Researcher: The target is the flavoprotein NrdI, and its site is mostly loops.

Target sequence: MNILYISISGNTRAFAKHLAEYAEKMHAEDPVNPEVTLKEIHENSDFTKETEPFFTFVPTYLDGGNGLDNGDTEILTETMREYLEHEDNHKLCLGVVGSGNKNFNNQYCLTAKQYAQTFGFPFLADYELRGTPSDVTRIYQILAENNK

Starting minibinder: SIENMTKRELIREAYIANEAIFLKAFEERERNEPNPEDDLKFKLAVKIFSSYFSSDPIEELREKSRKVLSYL

Folding the sequences together gives this model.
Amino acid sequence: MNILYISISGNTRAFAKHLAEYAEKMHAEDPVNPEVTLKEIHENSDFTKETEPFFTFVPTYLDGGNGLDNGDTEILTETMREYLEHEDNHKLCLGVVGSGNKNFNNQYCLTAKQYAQTFGFPFLADYELRGTPSDVTRIYQILAENNK
Amino acid sequence: SIENMTKRELIREAYIANEAIFLKAFEERERNEPNPEDDLKFKLAVKIFSSYFSSDPIEELREKSRKVLSYL
């Protein structure tokens, strides 16, 4: 399973690494269990046309808004949105996993939900910041079920 | 330094600081060792941070950033 992610504070990168390590263990136990391949997107990444299906992982950073009916503007993660727009890469995205902070209430995982609405792929799962071991096992299963 | 940061850099560093403050309080609660002082610092940081906008005057963003960072 291919995962494209952007990481601003290192929390998404930490979760992605734990997920890939769990996937390696699961695949070693039974080859039916898929492995995970990671690709980090950042401001200095070369923009390329993807050739295989992938999942998107994006944290939530907003400038303004309240998560309901006004301007919840994406900040810091725009490079991921631009990469998904680049040569219609979003068409290969099987879904998005969001991360955030539940103390922001209606803004929790809002960037991932905005991506799902804008690009037409599903919002698959959520976790807080760098996640827990149970978040890793839960999200691995969700991705494996949606890896088509 | 804060004085040399752009608005985007100020917002980025405030987010990173707020996440560090949250993770400390969260991990304390996860091991059943809640700390009321760290819980308070987190709540104050969230309140300050929820008012960050790139449309604000840069000196206001610097003041908010100094305040959030003081809770680390």

Modeller: The binder meets that site with two helices and a loop. All structures and outcomes here come from computation, not experiment.

Researcher: What are E19D and Y52I likely to do to binding?

Modeller: Enhance it, by prediction, so this variant becomes the working design. On the first helix, the shorter D19 keeps the hydrogen bonds to target S9 and Y61. In the loop, Y52 only grazes the target, whereas I52 bonds backbone to backbone with target G64. Binder F26 gains packing on target E128 and L129, though binder R12 loses its bond to target I8. Neither swap can be credited alone.

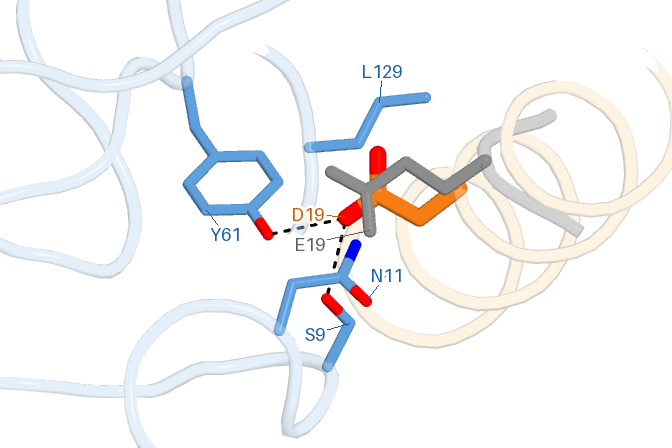
E19D, with the old side chain gray, the new one orange, and target S9, Y61 and L129 blue. Here and below, any dashes link polar atoms that lie close in one sampled model; some don't hold up in repeat predictions, and the text doesn't count them.

Researcher: Would R12N with D19S be a stronger or weaker candidate?

Modeller: Far weaker, the prediction suggests, with no reliable placement. Binder R12 rests against target I8, and D19 bonds to target S9 and Y61; shorter side chains may fail to preserve that fit.

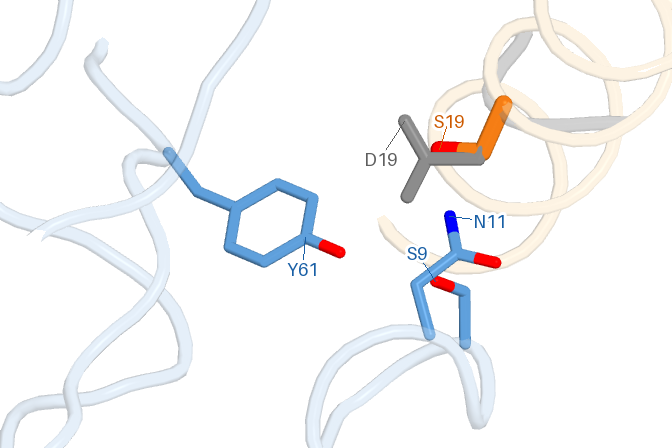
D19S, overlaid on the working design's pose, beside target S9, N11 and Y61.

Researcher: Do S50R and F53S help or hurt?

Modeller: They hurt predicted binding badly. S50, on the second helix, skims target G64, G65 and F104, while loop residue F53 lies against target D63 and G64. The variant's position is too uncertain to show what replaces those contacts.

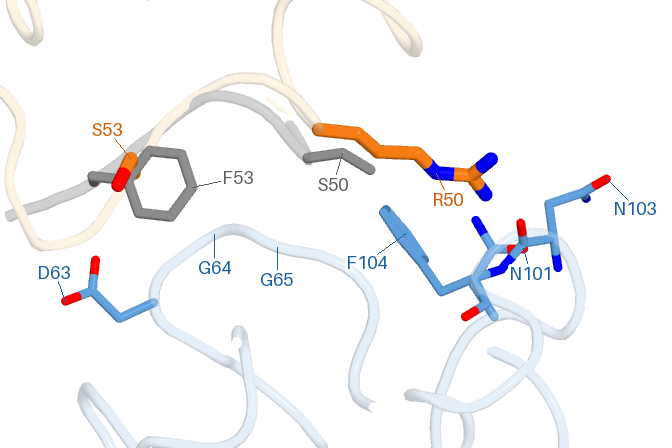
S50R and F53S, overlaid on the working design's pose, near target D63, G64 and F104.

Researcher: What should Y15I with D19W do?

Modeller: Greatly diminish modelled binding, leaving no dependable pose. Binder Y15 packs against target Y61, I75 and L76 and bonds to the L62 backbone. Isoleucine lacks both ring and hydroxyl, and tryptophan may crowd the space D19 occupies.

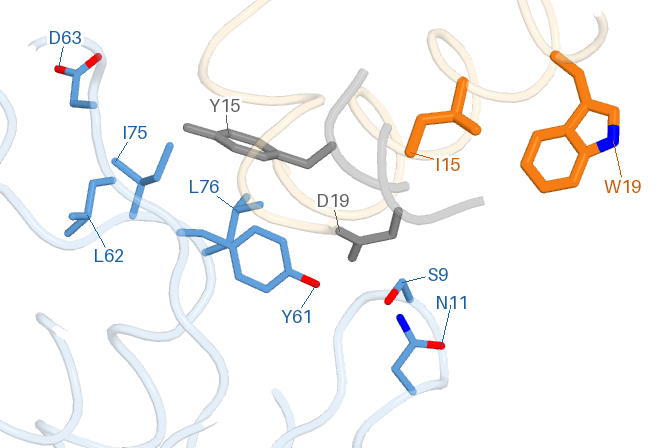
Y15I and D19W, superimposed on the working design's pose, with target S9, Y61, L62 and L76.

Researcher: Is S50E with S54D stronger or weaker?

Modeller: Much weaker, as computed. E50 merely brushes target N103, and D54 loses the hydrogen bonds that loop residue S54 makes to target D63. Adding negative charges near that aspartate plausibly causes repulsion.

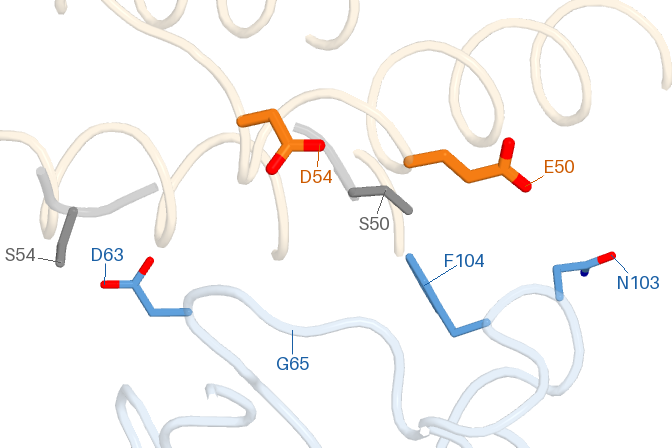
S50E and S54D with target D63, G65, N103 and F104.

Researcher: Does R8N with V46D help or hurt?

Modeller: It is predicted to hurt greatly, and no trustworthy pose emerges. Asparagine cannot reproduce the salt bridges from first-helix R8 to target E43 and E78. On the second helix, D46 would put a charge near target F104, which may also cost.

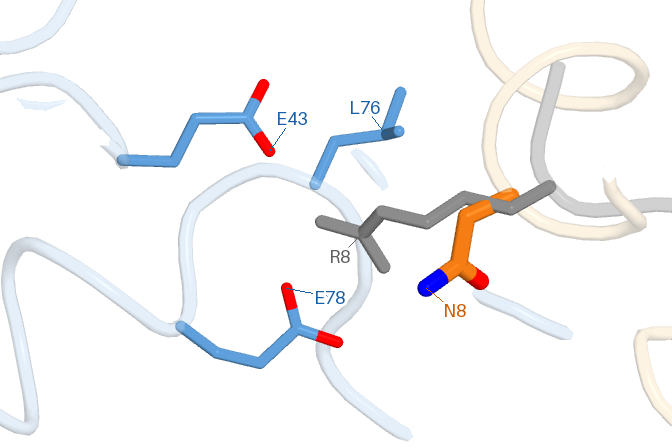
R8N with target E43, L76 and E78.

Researcher: What are R12E and Y15Q likely to do?

Modeller: Sharply diminish predicted binding, with the placement unresolved. Binder R12 normally touches target I8, and Y15 covers target Y61, I75 and L76. Polar glutamine is probably a poor substitute on that hydrophobic patch, though the charge reversal could contribute.

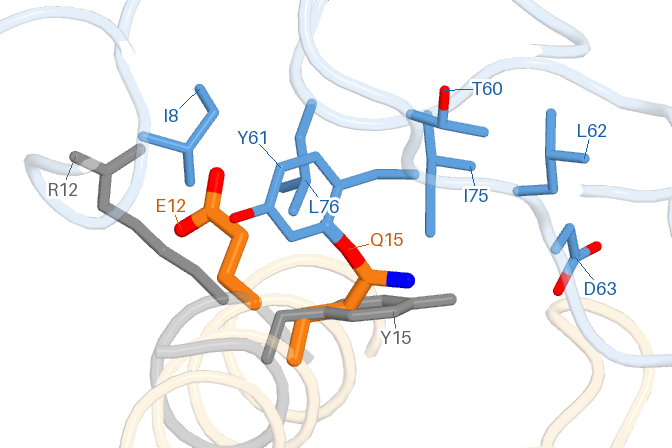
R12E and Y15Q with target I8, Y61, I75 and L76.

Researcher: Would S50K with F53S be stronger or weaker?

Modeller: Neither; it is modelled as about equivalent and isn't kept. K50 bonds to the target's N103 backbone and leans on F104, perhaps offsetting the lost packing of binder F53. Only position 50 separates this from the S50R variant, so lysine is preferred to arginine in this setting.

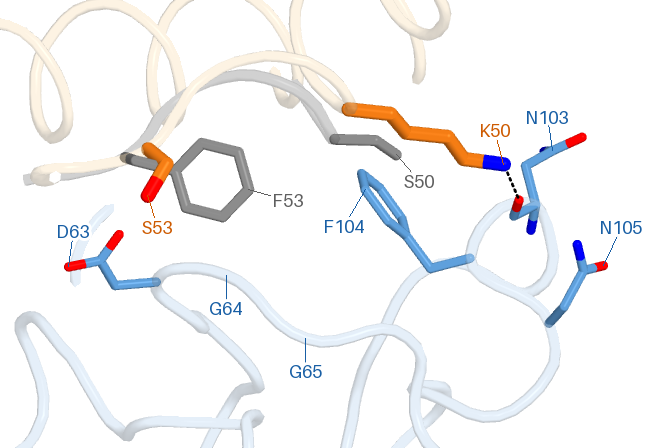
S50K and F53S with target D63, G64, N103 and F104.

Researcher: Do F42L and F53A help or hurt?

Modeller: They hurt severely in the prediction, which finds no convincing pose. Second-helix F42 lies against target N101 and N103, and F53 against target D63 and G64. Losing both rings may leave this design with too little support.

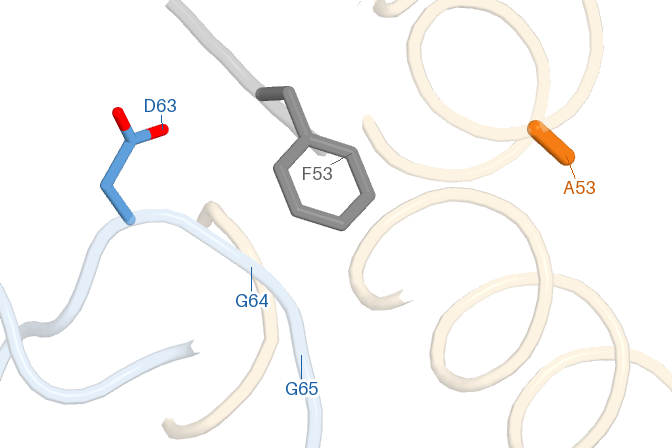
F53A, overlaid on the working design's pose, beside target D63, G64 and G65.

Researcher: What should F22G with F49M do?

Modeller: Greatly enhance predicted binding; both swaps enter the working design. First-helix F22 contacts target N101, F104 and L129, whereas glycine scarcely reaches L129. Second-helix M49 retains the packing on target F104, and binder V46 now settles against target N103. Less bulk may let the helices seat better, but the contacts don't explain so large a gain.

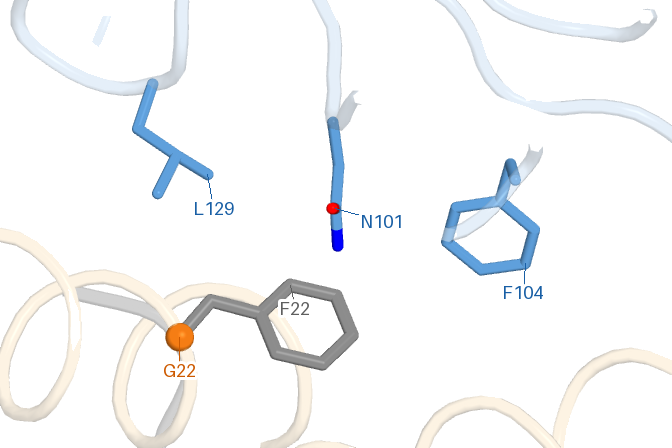
F22G with target N101, F104 and L129.

Researcher: Is F42A with F53S a stronger or weaker candidate?

Modeller: Stronger, by prediction, and both swaps are carried forward. A42 gives up packing on target N101, and S53 on target G64 and G65, leaving only glancing contacts. That doesn't account for the improvement, but these rings seem dispensable in this background.

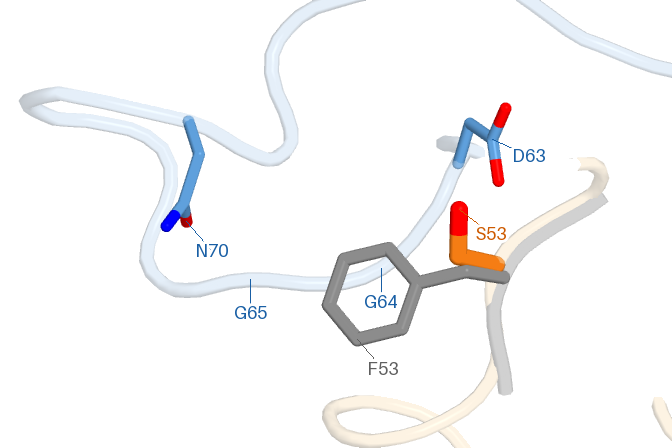
F53S with target D63, G64 and G65.

Researcher: Do R12E and S53R help or hurt?

Modeller: Neither, as modelled, so the working design stands. E12 loses target I8 but still touches L76, while R53 adds packing on target G64. This tolerance points toward Y15Q as the trouble in the earlier R12E variant, although the background differs.

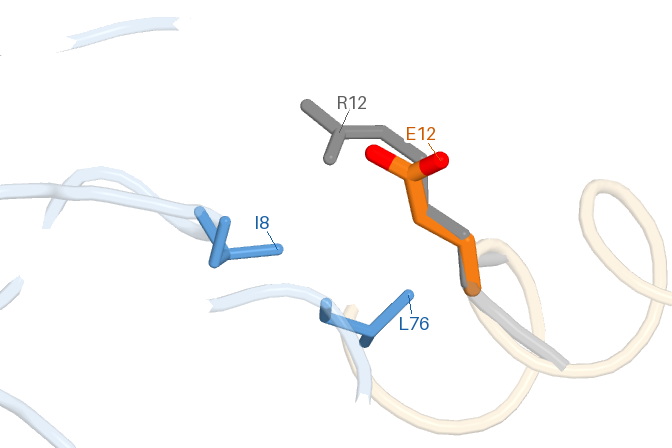
R12E with target I8 and L76.

Researcher: What are Y15F and S50G likely to do?

Modeller: Little to predicted binding, and they aren't kept. F15 still presses on target Y61 and L76 but lacks the hydroxyl that bonds to L62. G50 loses the backbone bond that S50 now makes with target G65. Neither bond appears essential.

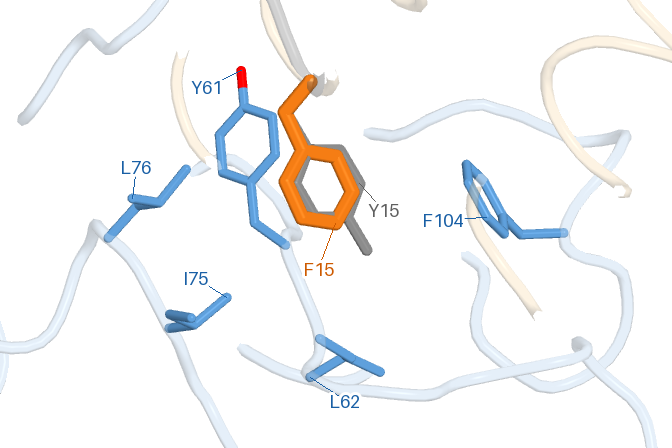
Y15F with target Y61, L62 and L76.

Researcher: Would Y15F with N18S be stronger or weaker?

Modeller: Neither; the prediction is about level, and the working design stays. First-helix N18 only skims target N101 and F104, and serine makes no lasting contact. F15 again preserves the packing, suggesting that the ring matters more than the hydroxyl.

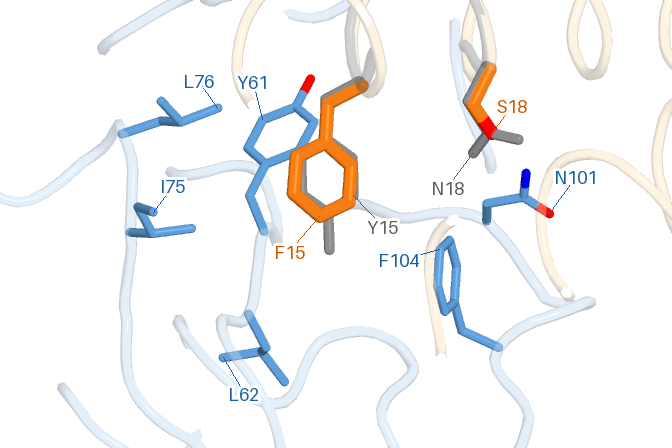
Y15F and N18S with target Y61, L76, N101 and F104.

Researcher: Do V46W and S54H help or hurt?

Modeller: They hurt computed binding. W46 keeps valine's packing and adds a bond to the target's N103 backbone, but H54 loses serine's side-chain bond to target D63. Although binder S53 picks up a bond to D63, the backbone bonds to target G64 and G65 disappear. A disturbed loop fit may outweigh the gains.

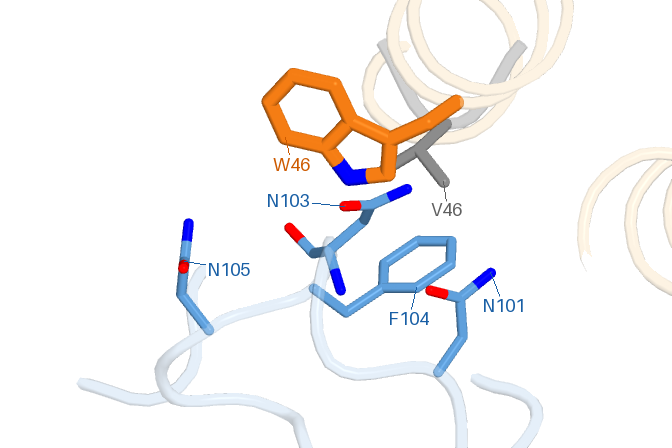
V46W with target N101, N103 and F104.

Researcher: What should D19Y with S53N do?

Modeller: Essentially nothing to expected binding, so neither is adopted. Y19 trades aspartate's bonds to target S9 and Y61 for one to the T60 backbone, and packs against target Y61, G100, N101 and L129. N53 remains peripheral. Position 19 can therefore take a ring here, so bulk alone may not explain the D19W variant.

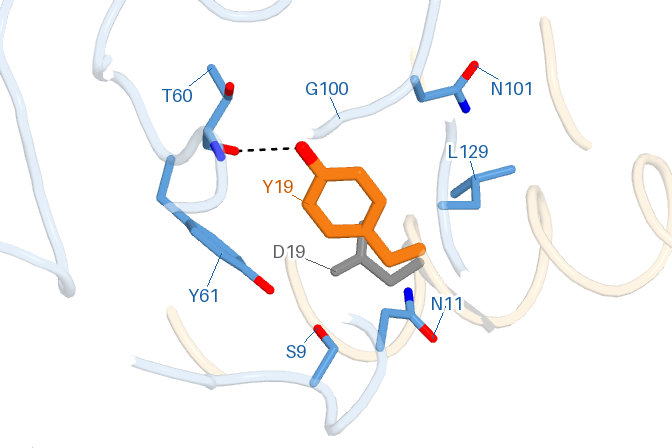
D19Y with target S9, T60, Y61 and L129.

Researcher: Is R8F with V46Y stronger or weaker?

Modeller: Weaker, by prediction. F8 still touches target L76 but forfeits the salt bridges to E43 and E78. Y46 adds a bond to the target's N103 backbone, as W46 does. The lost charge pairing is a plausible cause, though a large ring at 46 could also cost.

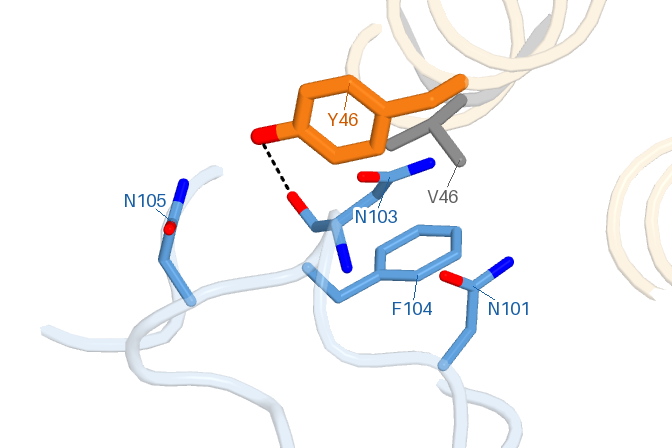
V46Y with target N101, N103 and F104.

Researcher: Which design ranks best overall?

Modeller: The one carrying E19D, F22G, F42A, F49M, Y52I and F53S. It is predicted to bind far better than the start, with a confidently modelled interface.

Its sequence: SIENMTKRELIREAYIANDAIGLKAFEERERNEPNPEDDLKAKLAVKIMSSISSSDPIEELREKSRKVLSYL

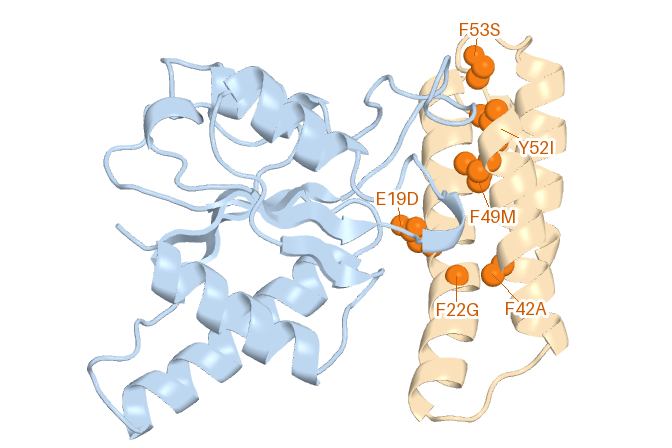
The whole complex, with the target pale blue, the binder pale orange and side chains that differ from the start as orange spheres.

Researcher: What does this target want from a binder?

Modeller: With the swaps made in pairs, most preferences are inferences. On the binder's first helix, the predictions favor arginine at 8 facing target E43 and E78, and an aromatic ring at 15 against target Y61 and L76. At 19 they favor aspartate bonding to target S9 and Y61, with tyrosine a possible alternative. Binder I11, I16, L23 and F26 supply further hydrophobic packing.

On the second helix, they favor moderate hydrophobic side chains, V46 and M49, against target F104. Binder S50 and I52 pair their backbones with target G65 and G64, and the small S54 bonds to target D63. Glycine at 22 suits the M49 background, and with those in place, 42 and 53 can be small too.

The predictions disfavor variants that remove the charge at 8 or the ring at 15, put acids at 50 and 54, or place arginine at 50 or aspartate at 46. Large rings at 46 also warrant caution: both variants carrying one gain a hydrogen bond there, yet are predicted to bind more weakly.